Researcher: What surface does this binder cover?

Modeller: A helical patch on the GAF domain of the Nif-specific regulatory protein from Klebsiella pneumoniae, largely nonpolar with charged residues at its edges. The 63-residue minibinder lays two helices across it. Nothing here is measured: all structures and effects on binding are computed predictions.

Researcher: The target sequence is: EASKTLQEVLSVLHNDAFMQHGMICLYDSQQEILSIEALQQTEDQTLPGSTQIRYRPGEGLVGTVLAQGQSLVLPRVADDQRFLDRLSLYDYDLPFIAVPLMGPHSRPIGVLAAHAMARQEERLPACTRFLETVANLIAQTI

The starting binder is: SPAATRAAFRLLDMMVRTGGKIAETLVASLVSGRDQRRIRRIHLRPIARFQRDEERRIRRAAQ

A model of the two together, with the target as the first chain:
């Protein structure tokens, strides 16, 4: 099923590309709700009810990416006023990257987000472009 | 610096290999065997473009 496949994608990012705490959200345009479809968790950071978290377009970091259709890169998540720590899994020490899943007609259909292990800011543009590439693969599949 | 250039190519190599694993994971979820070759080509194009674009960026930064 799609959810299981998306979890496997996050596992590959975690294990092989050092992109931690990956999350994929999908947008339901009829309800206007962005919901978590896949979430990479560790046993030490599993949160009750994390899959119940929803965002509206423009709400929080991922809701902003969906509404704007543009990637967001934050060296520190606490530096952005839109930050909503609903997951309590955010790593305040690692850069955060969120990229849109772009559907037909340049319409965002979801968001892919992760923390990058590359603390060096000069590496962040490459990590972002890589996540955008992964997002395109996902969007073509779903 | 030469060290920074080597680190950038190592990162690129890791990203390209990871992208290939992701593409294979996505294709395996989709398809009967008959269509997999065609769909793999579609998923590999973005990875190949990423590789070419990043190699150019690394070479420019080394100048």
């Amino acid at each position: 099923e799609a959810s299981k496949t998306l979890q496997e994608v996050l596992s590959v990012l975690h294990n092989d590309a050092f992109m931690q705490h990956g999350m994929i959200c999908l947008y339901d345009s009829q309800q206007e709700i962005l919901s978590i479809e896949a979430l990479q968790q560790t046993e030490d950071q599993t949160l009750p009810g994390s899959t119940q978290i929803r965002y509206r377009p423009g709400e929080g970091l991922v809701g902003t990416v969906l509404a704007q259709g543009q990637s967001l890169v934050l060296p520190r998540v606490a530096d952005d006023q839109r930050f909503l720590d609903r997951l309590s899994l955010y790593d305040y020490d690692l850069p955060f990257i969120a990229v849109p899943l772009m559907g037909p007609h340049s319409r965002p259909i979801g968001v892919l987000a992760a923390h990058a292990m590359a603390r060096q800011e000069e590496r962040l543009p490459a990590c972002t472009r890589f996540l955008e590439t992964v997002a395109n693969l996902i969007a073509q599949t779903i | 610096s030469p060290a920074a250039t080597r680190a950038a190519f190592r990162l690129l190599d890791m990203m390209v290999r990871t992208g290939g694993k992701i593409a294979e994971t996505l294709v395996a979820s989709l398809v009967s065997g008959r269509d997999q070759r065609r769909i793999r080509r579609i998923h590999l194009r973005p990875i190949a473009r990423f590789q070419r674009d990043e190699e150019r960026r690394i070479r420019r930064a080394a100048q």

Where does H43N belong: stronger binder, weaker binder, or no change?

Modeller: A much weaker binder, as predicted. H43, on the binder's second helix, rests against target L137 and hydrogen-bonds to target T141. Asparagine is shorter and has no ring, so it may be unable to do both jobs. The variant cannot be placed reliably on the target, and the starting design remains the current lead.

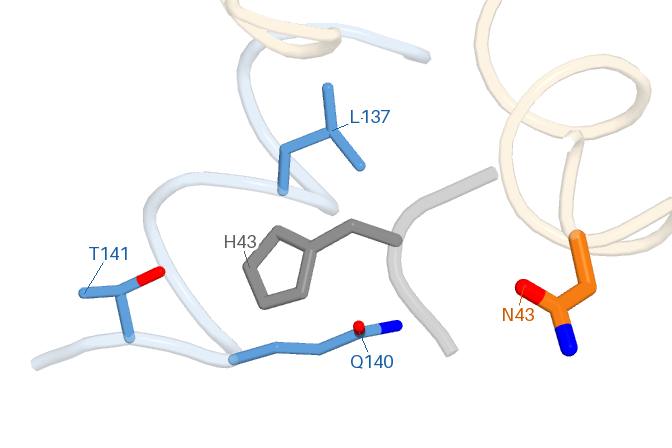
H43N is laid onto the earlier design's pose, with the old side chain gray, the new one orange, and target L137, Q140 and T141 blue. In every panel, a dashed line is a polar contact in that particular model; the description keeps to bonds found in a majority of the models.

Researcher: What is the verdict on L26F: tighter, looser or the same?

Modeller: Far looser in the prediction. L26, on the binder's first helix, nestles among target V9, L137, I138 and T141. Phenylalanine is also hydrophobic, but its rigid ring is probably too bulky there. With no trustworthy pose for the variant, that is an inference.

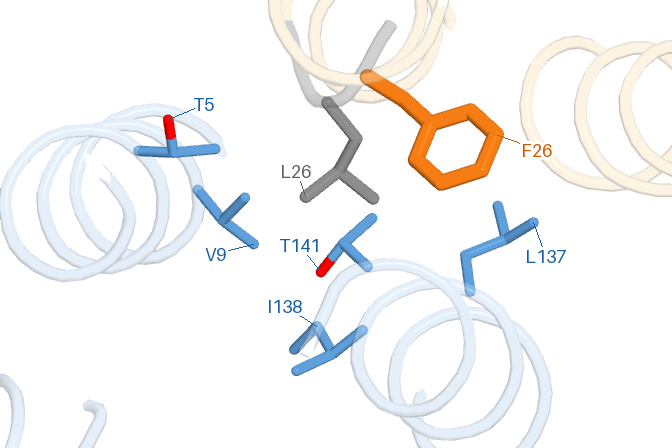
L26F is shown with target T5, V9, L137, I138 and T141.

Researcher: Does M15A with L26M leave binding intact?

Modeller: No, predicted binding is badly impaired, and the new contacts are unknown. On the first helix, binder M15 touches target A126, C127 and F130, which alanine would struggle to reach. Meanwhile, methionine at 26 replaces a branched side chain with a more flexible one. Either substitution, or both, could be responsible.

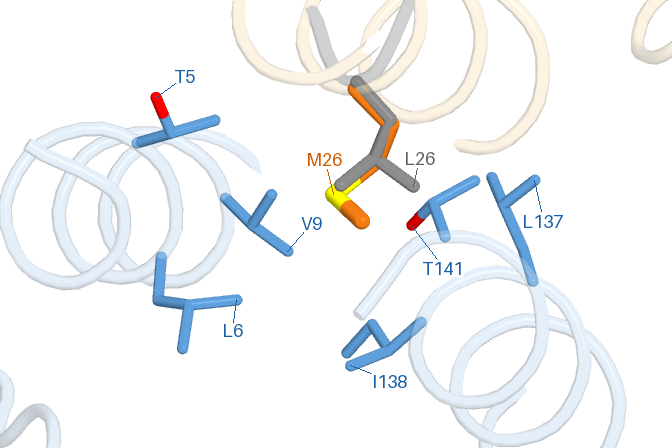
L26M is shown with target T5, L6, V9, L137, I138 and T141.

Researcher: Does E54D outperform the current lead?

Modeller: No, it is predicted to underperform severely. Binder E54, on the second helix, forms a salt bridge with target R129. Aspartate keeps the charge but has less reach and suits helices less well. Either could matter, though no dependable pose shows which.

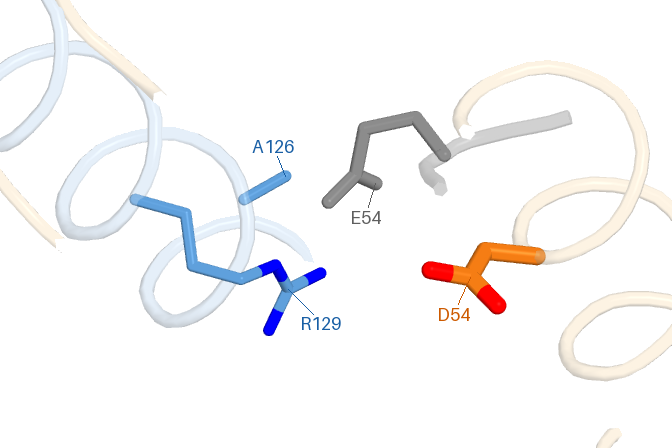
E54D is laid onto the earlier pose beside target A126 and R129.

Researcher: Can K21R with F50W out-bind the current lead?

Modeller: No, it falls far short in the model, with no clear placement. Binder K21, on the first helix, touches target V12 and pairs with target D16, while binder F50, on the second, lies against target R129 and F130. Both substitutions keep the general chemistry and add bulk, so crowding is plausible, but their effects cannot be separated.

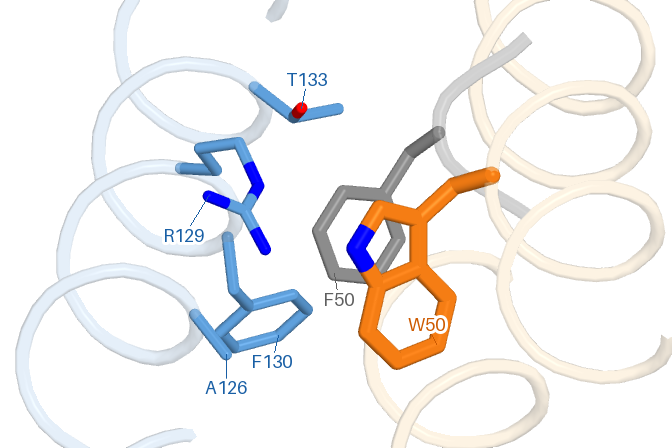
F50W is shown with target A126, R129, F130 and T133.

Researcher: Is I47T stronger, weaker or unchanged?

Modeller: It is expected to be much weaker. Binder I47, on the second helix, leans on target L137. Threonine is smaller and brings a hydroxyl to a nonpolar contact, which probably spoils the fit, although the variant's pose is uncertain.

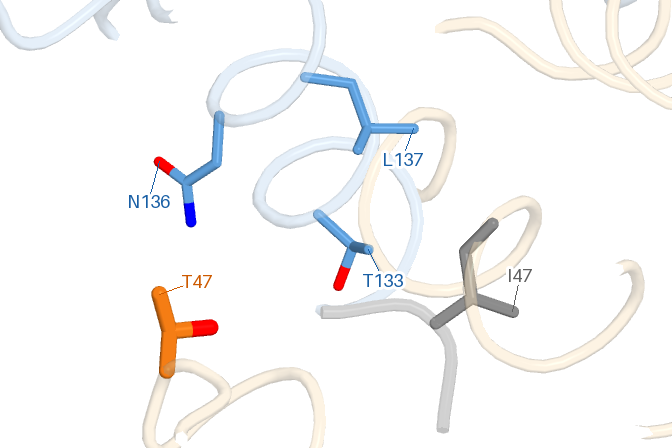
I47T is laid onto the earlier pose near target T133, N136 and L137.

Researcher: Tighter, looser or the same for M15I with F50Y?

Modeller: Far looser, as computed, and without a reliable pose. Isoleucine branches close to the backbone where binder M15 reaches toward target F130, and tyrosine adds a hydroxyl to the ring beside target R129 and F130. Either might disturb that patch.

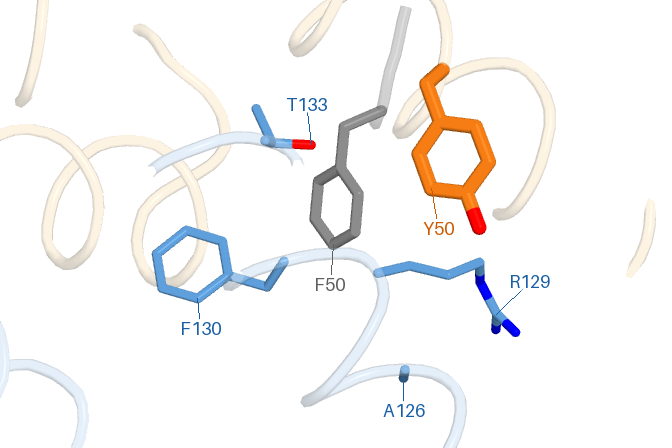
F50Y is laid onto the earlier pose with target A126, R129, F130 and T133.

Researcher: Does binding survive A23S?

Modeller: No, the model has it heavily impaired. Binder A23, on the first helix, only grazes target L137, and the variant has no settled placement, so the contacts do not explain the loss. Serine might destabilize the helix.

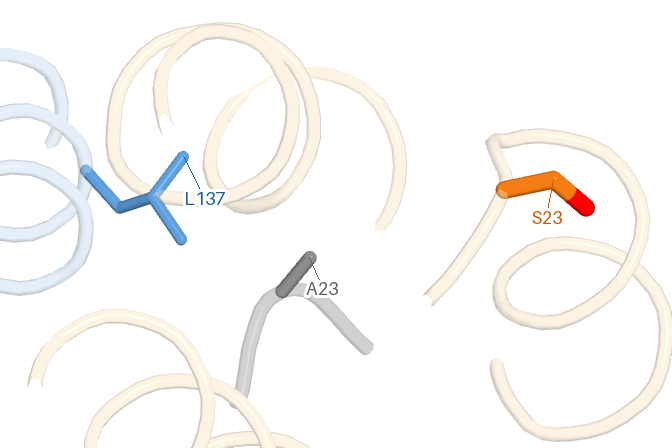
A23S is laid onto the earlier pose beside target L137.

Researcher: Does E54R do better than the current lead?

Modeller: No, its predicted binding is far worse. Arginine puts a positive charge where the binder's glutamate pairs with target R129, and binder R57 is already close to that residue. Repulsion is a reasonable guess, though the pose is unresolved. Alongside E54D, this suggests that both charge and reach matter.

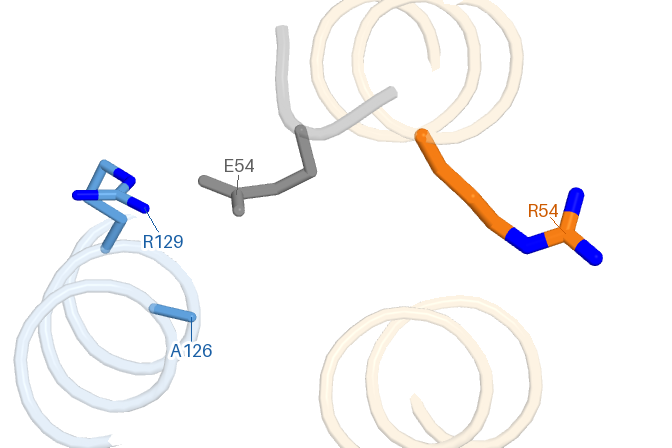
E54R is laid onto the earlier pose beside target A126 and R129.

Researcher: Can T25I out-bind the current lead?

Modeller: Yes, in the prediction it can, and it becomes the current lead. Binder T25, on the first helix, touches target E8. Isoleucine keeps that contact and also reaches target V12, while binder M15 loses touch with target C127. A larger nonpolar side chain probably suits this spot beside a valine.

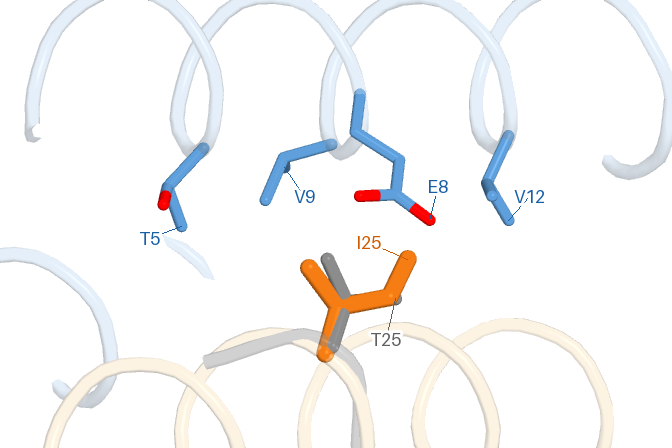
T25I is shown with target T5, E8, V9 and V12.

Researcher: With I25 in place, how would you class L30M: stronger, weaker or no change?

Modeller: No appreciable change is predicted, so it is not kept. At this first-helix position, leucine and methionine both touch target T141, apparently serving about equally well.

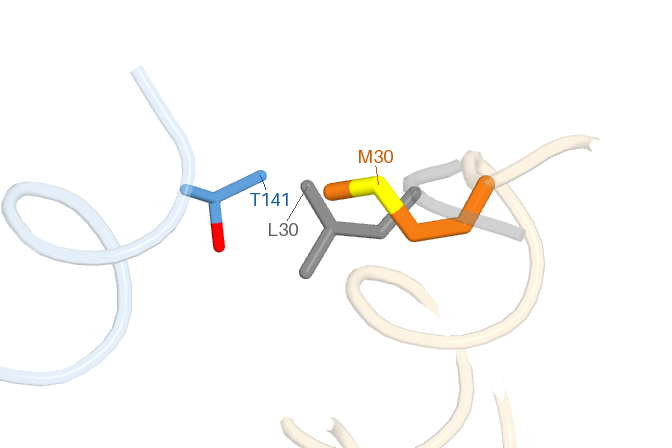
L30M is shown with target T141.

Researcher: What is your verdict on M15D with G19L?

Modeller: Tighter, as modelled, and both join I25 in the current lead. Binder G19, on the first helix, hardly reaches target F130, whereas leucine meets target F130, T133 and V134. Binder D15 still touches target F130 but gives up target A126. Elsewhere, binder I42 meets target Q140, and binder H43 gains hydrogen bonds to target T141 and the backbone of target L137. Binder M14 and T18 lose target A17, and T18 also loses target D16. Leucine plausibly fills a hydrophobic gap, but the substitutions arrive together, so the gain belongs to the pair.

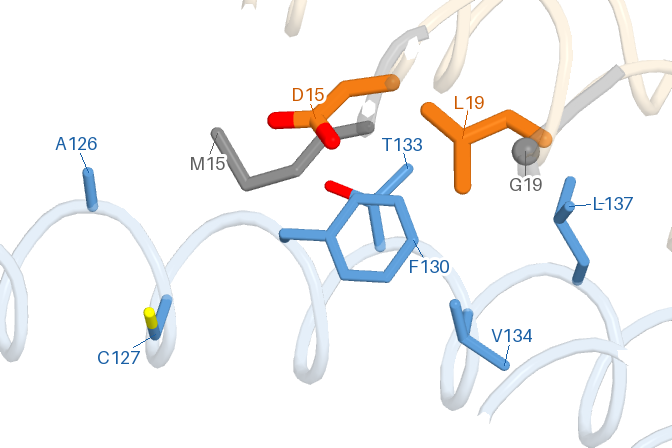
G19L and M15D are shown with target A126, C127, F130, T133, V134 and L137.

Researcher: Does L30Q with P46K leave binding intact?

Modeller: Yes, predicted binding is essentially untouched, and neither is carried forward. Binder Q30 still meets target T141. On the second helix, K46 keeps proline's contact with target L137, adds target N136 and Q140, and hydrogen-bonds to that asparagine. Binder I39 also reaches target Q140. However, target T141 loses its contact with binder L26 and its hydrogen bond with binder H43, so gains and losses may cancel.

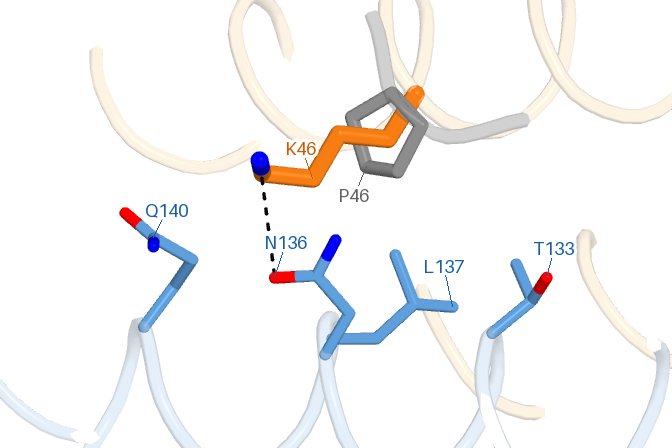
P46K is shown with target T133, N136, L137 and Q140.

Researcher: Does A23V outperform the current lead?

Modeller: No, they perform alike in the model, so alanine stays. Valine rests on target L137, which alanine only brushes. Binder I25 picks up target V12, a contact that comes and goes between predictions, while binder L30 loses target T141. Position 23 may tolerate modest bulk better than polarity, though the serine variant comes from a different lead.

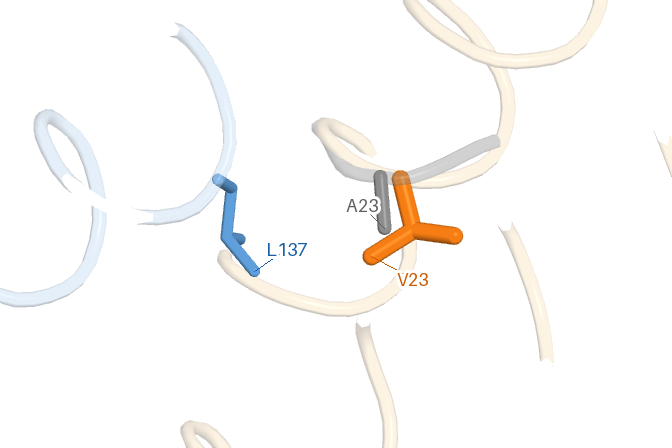
A23V is shown with target L137.

Researcher: Can D15G out-bind the current lead?

Modeller: No, the prediction is a tie, and D15 stays. Glycine all but gives up target F130, while binder M14 gains a contact with target F18. The aspartate side chain therefore looks dispensable. That points toward L19 as the source of the earlier gain, although removing methionine could also contribute.

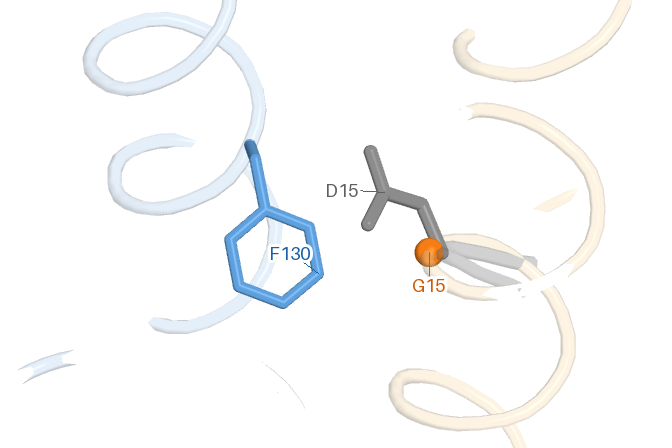
D15G is shown with target F130.

Researcher: Stronger, weaker or no change for D15E?

Modeller: No real change is expected, and the current lead stands. Glutamate touches target F130 as aspartate does, and its extra length finds no new partner.

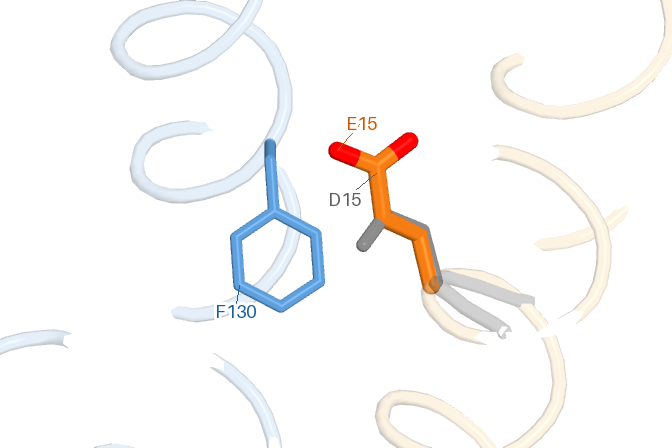
D15E is shown with target F130.

Researcher: Which design is best overall?

Modeller: The one carrying M15D, G19L and T25I. Its predicted binding is far better than the starting design's, and its interface is modelled with confidence.

Its sequence is: SPAATRAAFRLLDMDVRTLGKIAEILVASLVSGRDQRRIRRIHLRPIARFQRDEERRIRRAAQ

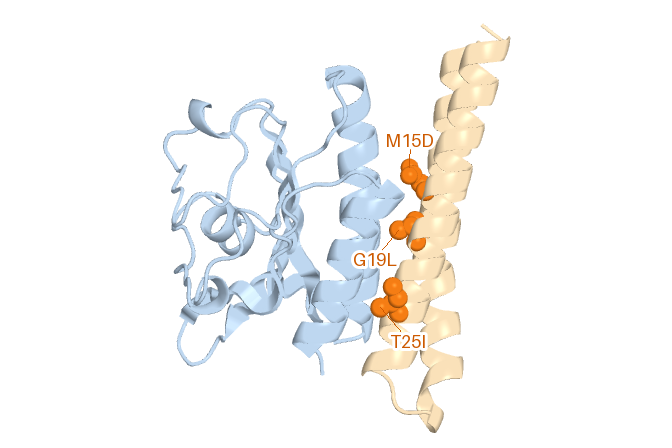
The whole final complex is shown with the target pale blue, the binder pale orange, and the side chains from M15D, G19L and T25I as orange spheres.

Researcher: What does this target want from a binder?

Modeller: The predictions favor well-fitted nonpolar side chains along the middle of the site. On the binder's first helix, L19 covers target F130, T133 and V134, binder I22 meets target V9, V12, L13 and V134, and binder L26 sits among target V9, L137, I138 and T141. Isoleucine is preferred to threonine at binder position 25. On the second helix, binder I47 covers target L137, and binder F50 lies on target R129, F130 and T133.

Around these, the favored design keeps its polar pairings: binder K21 with target D16, binder H43 with target T141, and binder E54 with target R129. Binder position 30 looks tolerant, as do 15 and 46 in designs containing L19.

The predictions argue against an aromatic ring at binder position 26, small polar replacements at 23 or 47, asparagine at 43, and a shorter or oppositely charged side chain at 54. Larger rings at 50 also call for caution, though they appear only alongside other substitutions.